# Side-chain swaps in a minibinder against a ferritin-like diiron protein

The target was a ferritin-like diiron domain-containing protein from unclassified Candidatus Omnitrophota.

Target sequence: MALDKGKIIKLMNEGLAMEYASQIQYLTQAAITTGPYADGLMARFAEIASDEMEHAKILRTRIAALGGVPTTKVGEIQIHKDSMQAVKINLRYERDTVDFYRKLLNLIPHDEVILYEAIEHVLQDSEEHVEELERLVGK

Starting binder: SSAAEAALEAFLSELDKNDPIFPKIAKSIIKVLKEFGEKNPDRAKVVEEFLKKLEEAIAKAEEEAQ

A model of the two together, with the target as the first chain:
């Protein structure tokens, strides 16, 4: 099946806007996190923010390689005063992100190796974030 | 505090100050935290301290990007 570049670029730009929002959300959440064990949770949020910035760099590179123009749009951002509510907000966000990248990956032929592996890597990282956040909420 | 400072430094060290997205990201962070501080006066000092460090790091990063 041939790659539909126009559709893939559009979806990757939606993902890029999500990644920009996510990195801001995690960094700002790290900045305002308080309470017992706050230092550890702040470090987790900040580390994930750095991962989201790397995801944005990957998406920008792959969009340009396809002949697209990387978006500068930033998606929705949510933060919360209560740290456990913040973990739950981010868990929901990461689950939506996993669903998004699973659908995107299904549209990419396996012989588009560089593109496929790039999206698979971002998906894998998002799945790992879900697992980590689930452990924090006690699932 | 020191974990947040290290995280901010790591985050900003990876930002490309010449990237068109950089001003939008910085503006979004400032907007989100200012709105949070207005809604949460008991946290306003933490917000102000973080924003001060963010502005210092942005200025340092812009100086290095020249």
């Amino acid at each position: 099946m041939a790659l539909d570049k126009g559709k893939i670029i559009k979806l990757m730009n939606e993902g890029l806007a999500m990644e920009y929002a996510s990195q801001i959300q995690y960094l700002t959440q790290a900045a305002i996190t308080t309470g017992p064990y706050a230092d550890g949770l702040m470090a987790r949020f900040a580390e994930i923010a750095s991962d989201e910035m790397e995801h944005a760099k990957i998406l920008r590179t792959r969009i340009a390689a396809l002949g697209g123009v990387p978006t500068t749009k930033v998606g929705e951002i949510q933060i919360h005063k209560d740290s456990m509510q913040a973990v739950k907000i981010n868990l929901r966000y990461e689950r939506d992100t996993v669903d998004f990248y699973r659908k995107l990956l299904n549209l990419i032929p396996h012989d588009e190796v560089i593109l496929y592996e790039a999206i698979e890597h971002v998906l894998q990282d998002s799945e790992e974030h879900v697992e980590e956040l689930e452990r924090l909420v006690g699932k | 505090s020191s974990a947040a400072e290290a995280a901010l430094e790591a985050f900003l060290s990876e930002l490309d100050k010449n990237d068109p997205i950089f001003p939008k990201i910085a503006k979004s962070i400032i907007k989100v935290l200012k709105e949070f501080g207005e809604k949460n006066p008991d946290r306003a000092k933490v917000v102000e301290e973080f924003l001060k460090k963010l502005e210092e790091a942005i200025a340092k990063a812009e100086e290095e990007a020249q």

All structures and binding outcomes below were predicted by computer, and none was measured.

## Binder helix 2 and its neighbors

The first mutant combined V32T and L33S in binder helix 2, where V32 had rested against target T28, I77 and I79, and L33 against target T28. It was predicted to bind worse and was dropped, leaving the starting design as the reference. T32 kept only target I79, and S33 hardly reached target T28. The polar replacements probably suited this largely nonpolar patch less well.

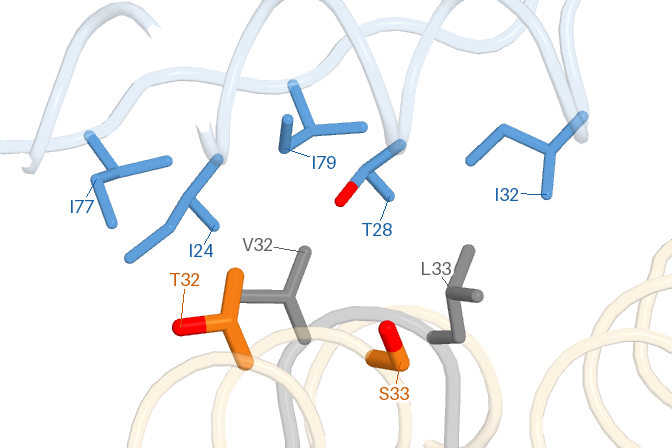
V32T and L33S, with old side chains gray, new ones orange, and target I24, T28, I32, I77 and I79 blue. Dashes in these pictures mark polar contacts in a single prediction; the text follows the consensus of the predictions, so the two can differ.

L15R changed a loop residue lying on target M53, and I21Y a helix 2 residue touching target Y20 and T72. Carrying both, the binder had weaker predicted binding than the reference. R15 only grazed target M53, while Y21 met target R60, P70 and T72. The binder shifted and lost packing on target I24, which may explain the decline.

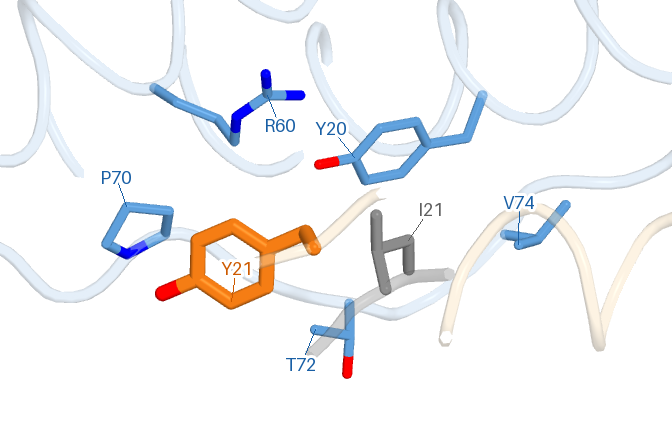
I21Y beside target Y20, R60, P70, T72 and V74.

The next swaps were A3R, I29L and F36Y. A3 had brushed target D39, I29 had touched target I24 and T28, and F36 had covered target I32, I79 and K81. According to the model, the combination decreased binding. R3 reached target A43 and L29 traded target I24 for L27, but Y36 lost target I79. Binder A7, S28 and L33 also lost packing, suggesting a poorer overall fit.

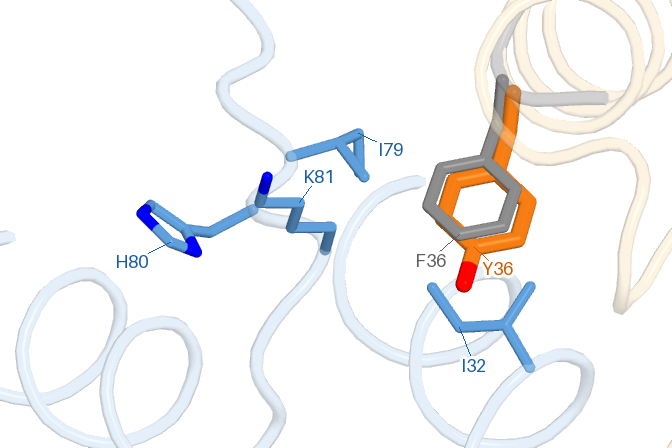
F36Y beside target I32, I79, H80 and K81.

L33F and F36G replaced the leucine on target T28 and the ring over target I32, I79 and K81. The mutant was dropped, with worse computed binding. In a shifted pose, F33 spanned target L27, T28 and A31, while G36 made no stable contact. Glycine may have loosened the helix, or the new ring may have displaced its neighbors.

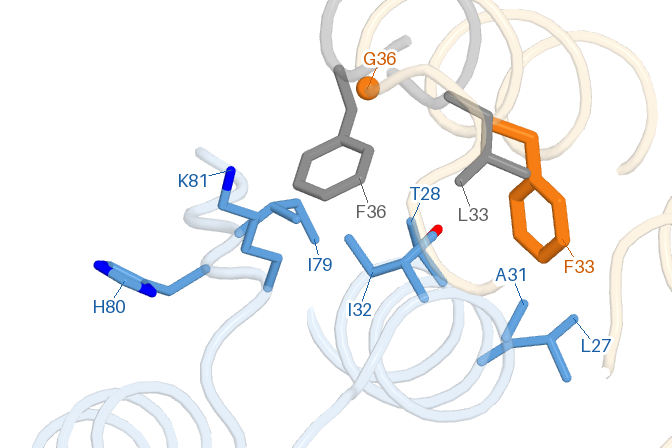
L33F and F36G with target L27, T28, A31, I32, I79 and K81.

E14D was paired with L33G. In helix 1, E14 had touched target M53 and hydrogen-bonded through its backbone to target K57, while L33 had met target T28. With these swaps, predicted binding was severely impaired. The model could not place the binder reliably, so no new contacts were available to explain the loss.

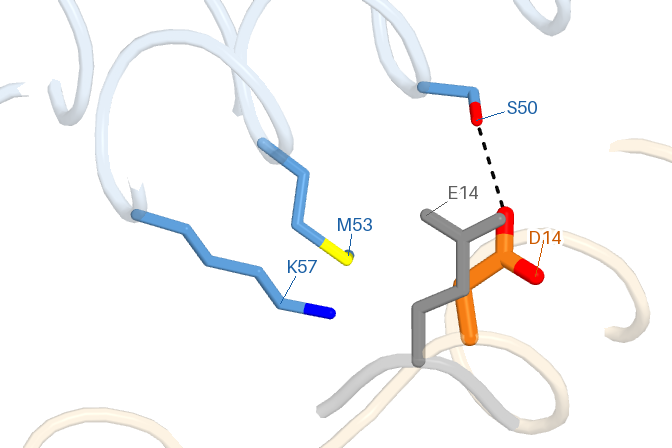
E14D near target S50, M53 and K57.

## The surface from target R60 to I32

F22E, I29S and F36A all fell in helix 2. F22 had made no stable target contact, whereas I29 had touched target I24 and T28, and F36 target I32, I79 and K81. The model indicated increased binding, and this mutant became the reference.

The binder shifted, with E22 forming a salt bridge to target R60, hydrogen-bonding to target Q23 and lying along target M53. S29 only skimmed target I24 and L27, and A36 retained target I32. The acid plausibly supplied a polar anchor while the smaller side chains let the helix resettle, although no swap was tested alone.

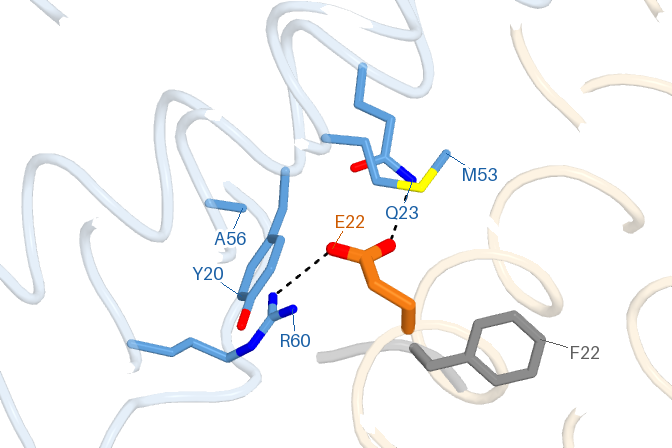
F22E, with the old binder laid onto the new pose, near target Y20, Q23, M53, A56 and R60.

V32N altered the valine now lying on target I24 and T28, and F50L the helix 3 ring against target L27, A30 and A31. This mutant was predicted to bind far worse and was discarded. No dependable pose emerged. A polar amide and a smaller hydrophobe may together have undermined the nonpolar center of the interface.

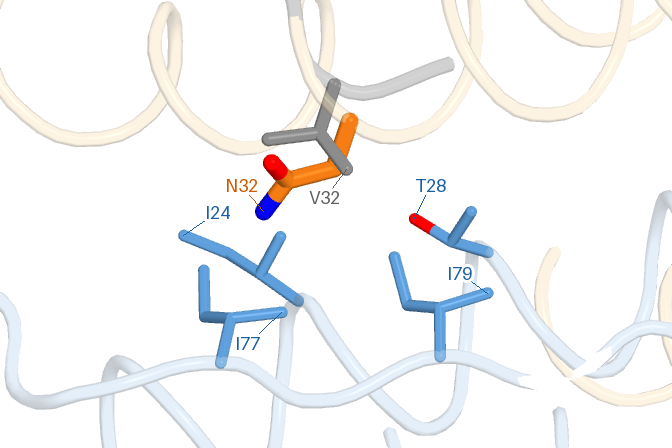
V32N, laid onto the earlier pose, near target I24, T28, I77 and I79.

E22D shortened the acid paired with target R60. Alongside it, R43M replaced a loop arginine that had touched target I32 and T34 and hydrogen-bonded to the backbone of target A31. Carrying both, the binder was greatly impaired in modelled binding, and its placement was uncertain. Disturbing polar contacts at both ends of the site was a possible cause.

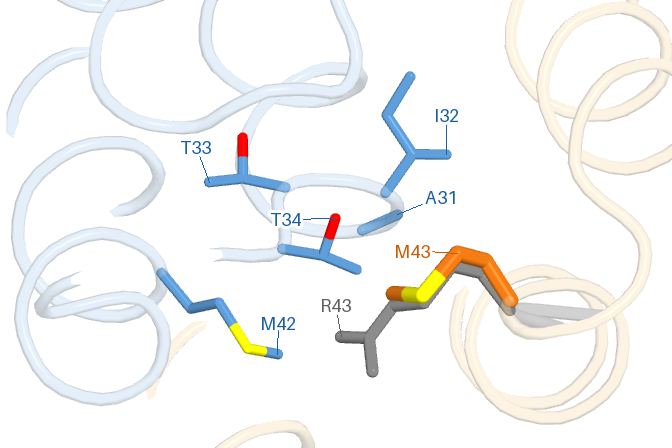
R43M, laid onto the earlier pose, near target A31, I32, T33, T34 and M42.

## Binder helix 1 and the start of helix 2

L8R and E14K added positive charge to helix 1. L8 had scarcely reached target L27 and A46, and E14 had lain on target M53, close to the like charge of target E54. In the model, the pair increased binding, and both were carried into the reference.

R8 lay against target A30 and A31 and hydrogen-bonded to the backbone of the former, while K14 touched target S50 and M53. The new bond, relief of charge repulsion or both probably helped, despite a lost salt bridge between binder D42 and target K81.

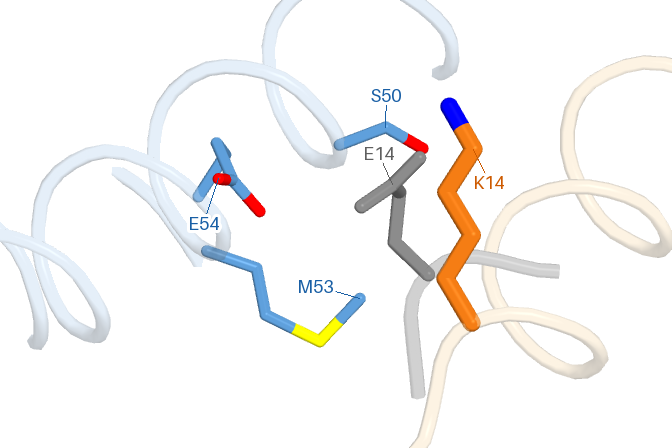
E14K beside target S50, M53 and E54.

E22Q neutralized the acid on target M53 and R60, and I25W enlarged a residue on target Y20 and I24. The prediction was no real gain or loss, so the reference stood. Q22 moved to target Y20. W25 covered target Y20, Q23 and I24, hydrogen-bonding to target Q23 and the backbone of target Y20, which may have offset the missing salt bridge.

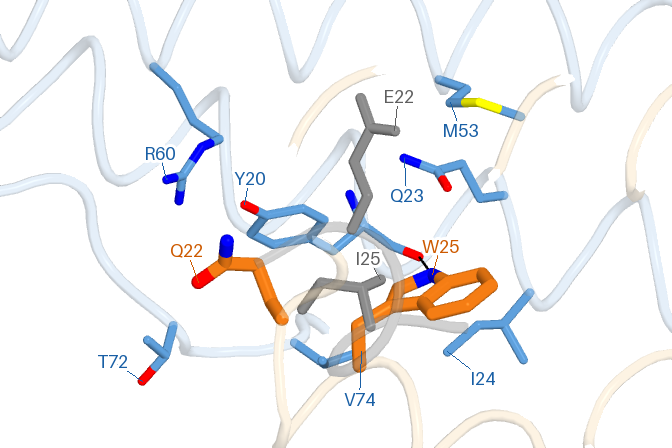
I25W and E22Q with target Y20, Q23, I24, M53, R60, T72 and V74.

Another mutant combined I21E, E22D and F50V. I21 had touched target R60 and T72, E22 target M53 and R60, and F50 target L27. Relative to the reference, its predicted binding was much weaker. E21 formed salt bridges to target K57 and R60, and V50 still met target L27, but D22 merely brushed target T72, and binder R8 lost target A30. The new charge pairs apparently could not compensate.

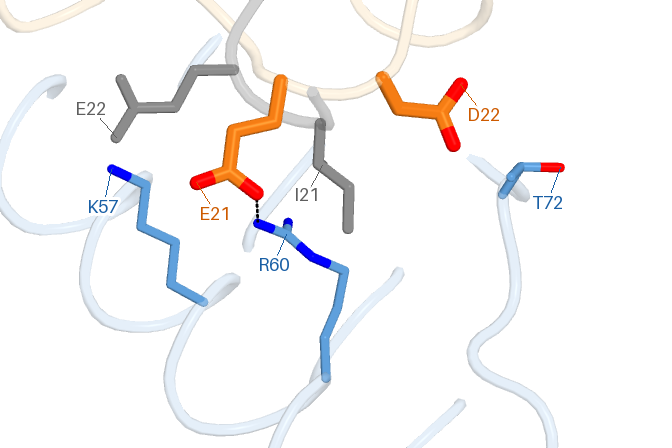
I21E and E22D, with the old binder laid onto the new pose, near target K57, R60 and T72.

A3H and A26V replaced alanines in marginal contact with target A43 and Q23, respectively. According to the model, they increased binding, and the mutant became the reference. H3 hydrogen-bonded through its backbone to target D39, while V26 only grazed target Q23 and M53. Because a backbone bond does not require histidine, and some packing was lost elsewhere, the contacts did not fully explain the gain.

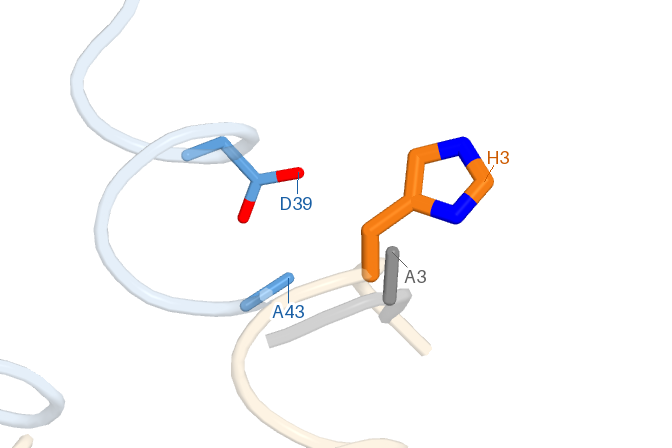
A3H beside target D39 and A43.

## The patch around target I79 and the binder loops

V32Y was combined with F50L, changing the residues on target I24 and T28 and on target L27, respectively. The mutant was expected to bind worse and was dropped. Y32 kept target I24 and exchanged target T28 for I77 and I79. L50 still touched target L27, but binder R8 lost target A31. Leucine may have filled the space at position 50 less well than the ring.

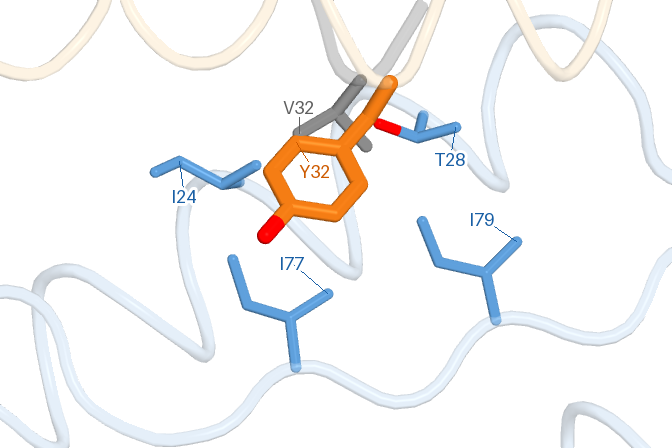
V32Y among target I24, T28, I77 and I79.

V32Y then appeared with S1G and R43K. V32 had lain on target I24 and T28, S1 had lacked a stable contact, and R43 had touched target I32 and T34 and hydrogen-bonded to the backbone of target T33. Carrying these swaps, the binder was essentially unchanged in predicted binding, and the reference was retained.

K43 reproduced the arginine's contacts, G1 brushed target D39, and Y32 packed as in the preceding mutant. This pointed toward F50L as that mutant's liability, without isolating it.

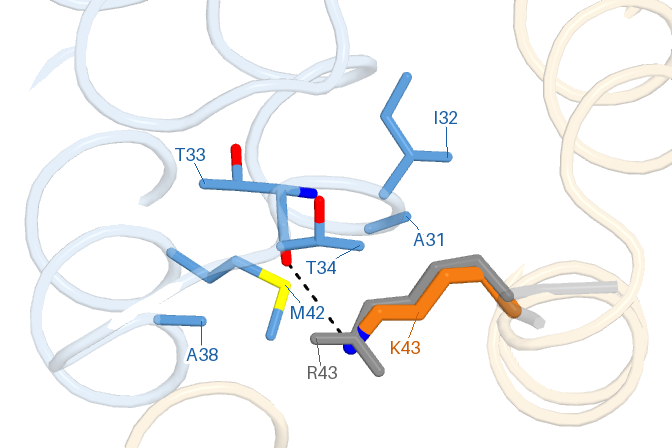
R43K beside target A31, I32, T33, T34, A38 and M42.

K14F replaced a lysine that by now only skimmed target S50 and M53, and A36F restored the ring at a position touching target I32. The model showed a large decrease in binding and gave no trustworthy pose. The shifted helix may no longer have accommodated F36, though the loss of lysine could equally have mattered.

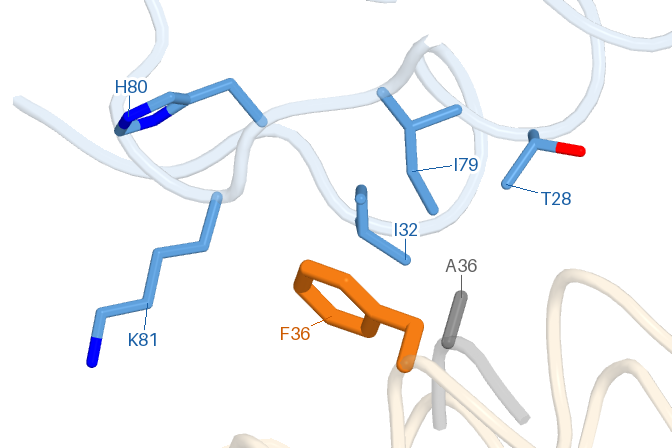
A36F near target T28, I32, I79, H80 and K81.

L15W and D16Q altered the loop after helix 1, where L15 had lightly touched target M53 and D16 had formed a salt bridge with target K57. The mutant was predicted to bind worse and was set aside. W15 settled on target M53, but Q16 made no lasting contact, and binder I21 and I25 lost target T72. The added packing seemingly did not repay these losses.

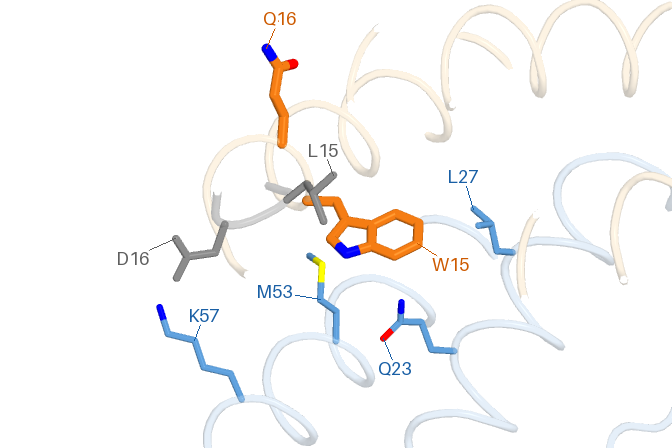
L15W and D16Q with target Q23, L27, M53 and K57.

## The whole interface

The best design carried A3H, L8R, E14K, F22E, A26V, I29S and F36A. It was predicted to bind far better than the starting binder, with a confidently modelled interface.

Final binder: SSHAEAAREAFLSKLDKNDPIEPKIVKSSIKVLKEAGEKNPDRAKVVEEFLKKLEEAIAKAEEEAQ

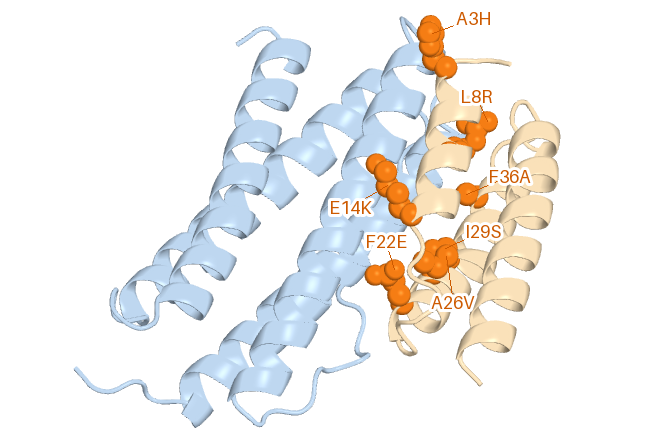
The final complex, with the target pale blue, the binder pale orange and side chains that differ from the start as orange spheres.

The predictions favored a nonpolar center. Binder F11, never swapped, covered target Q23, L27, A49, S50 and M53. Binder F50 lay on target L27, and binder V32 and L33 covered the patch formed by target I24 and T28.

Around this center, they favored complementary charges and hydrogen bonds. Acidic binder D16 faced target K57, and binder D19 and E22 faced target R60. Long basic side chains at binder positions 8 and 43 reached the target backbone at A30 and T33, with lysine apparently tolerated at 43, and the binder's N-terminal residues bonded to target D39. The preferred combinations also had lysine at binder position 14 and small residues at 29 and 36.

The predictions disfavored mutants with small polar residues at binder position 32, aspartate at 22 or glycine within helix 2, and those that replaced binder L15, I21, L33 or F50. Since every mutant carried several swaps, these preferences were firmer for the combinations than for any single position.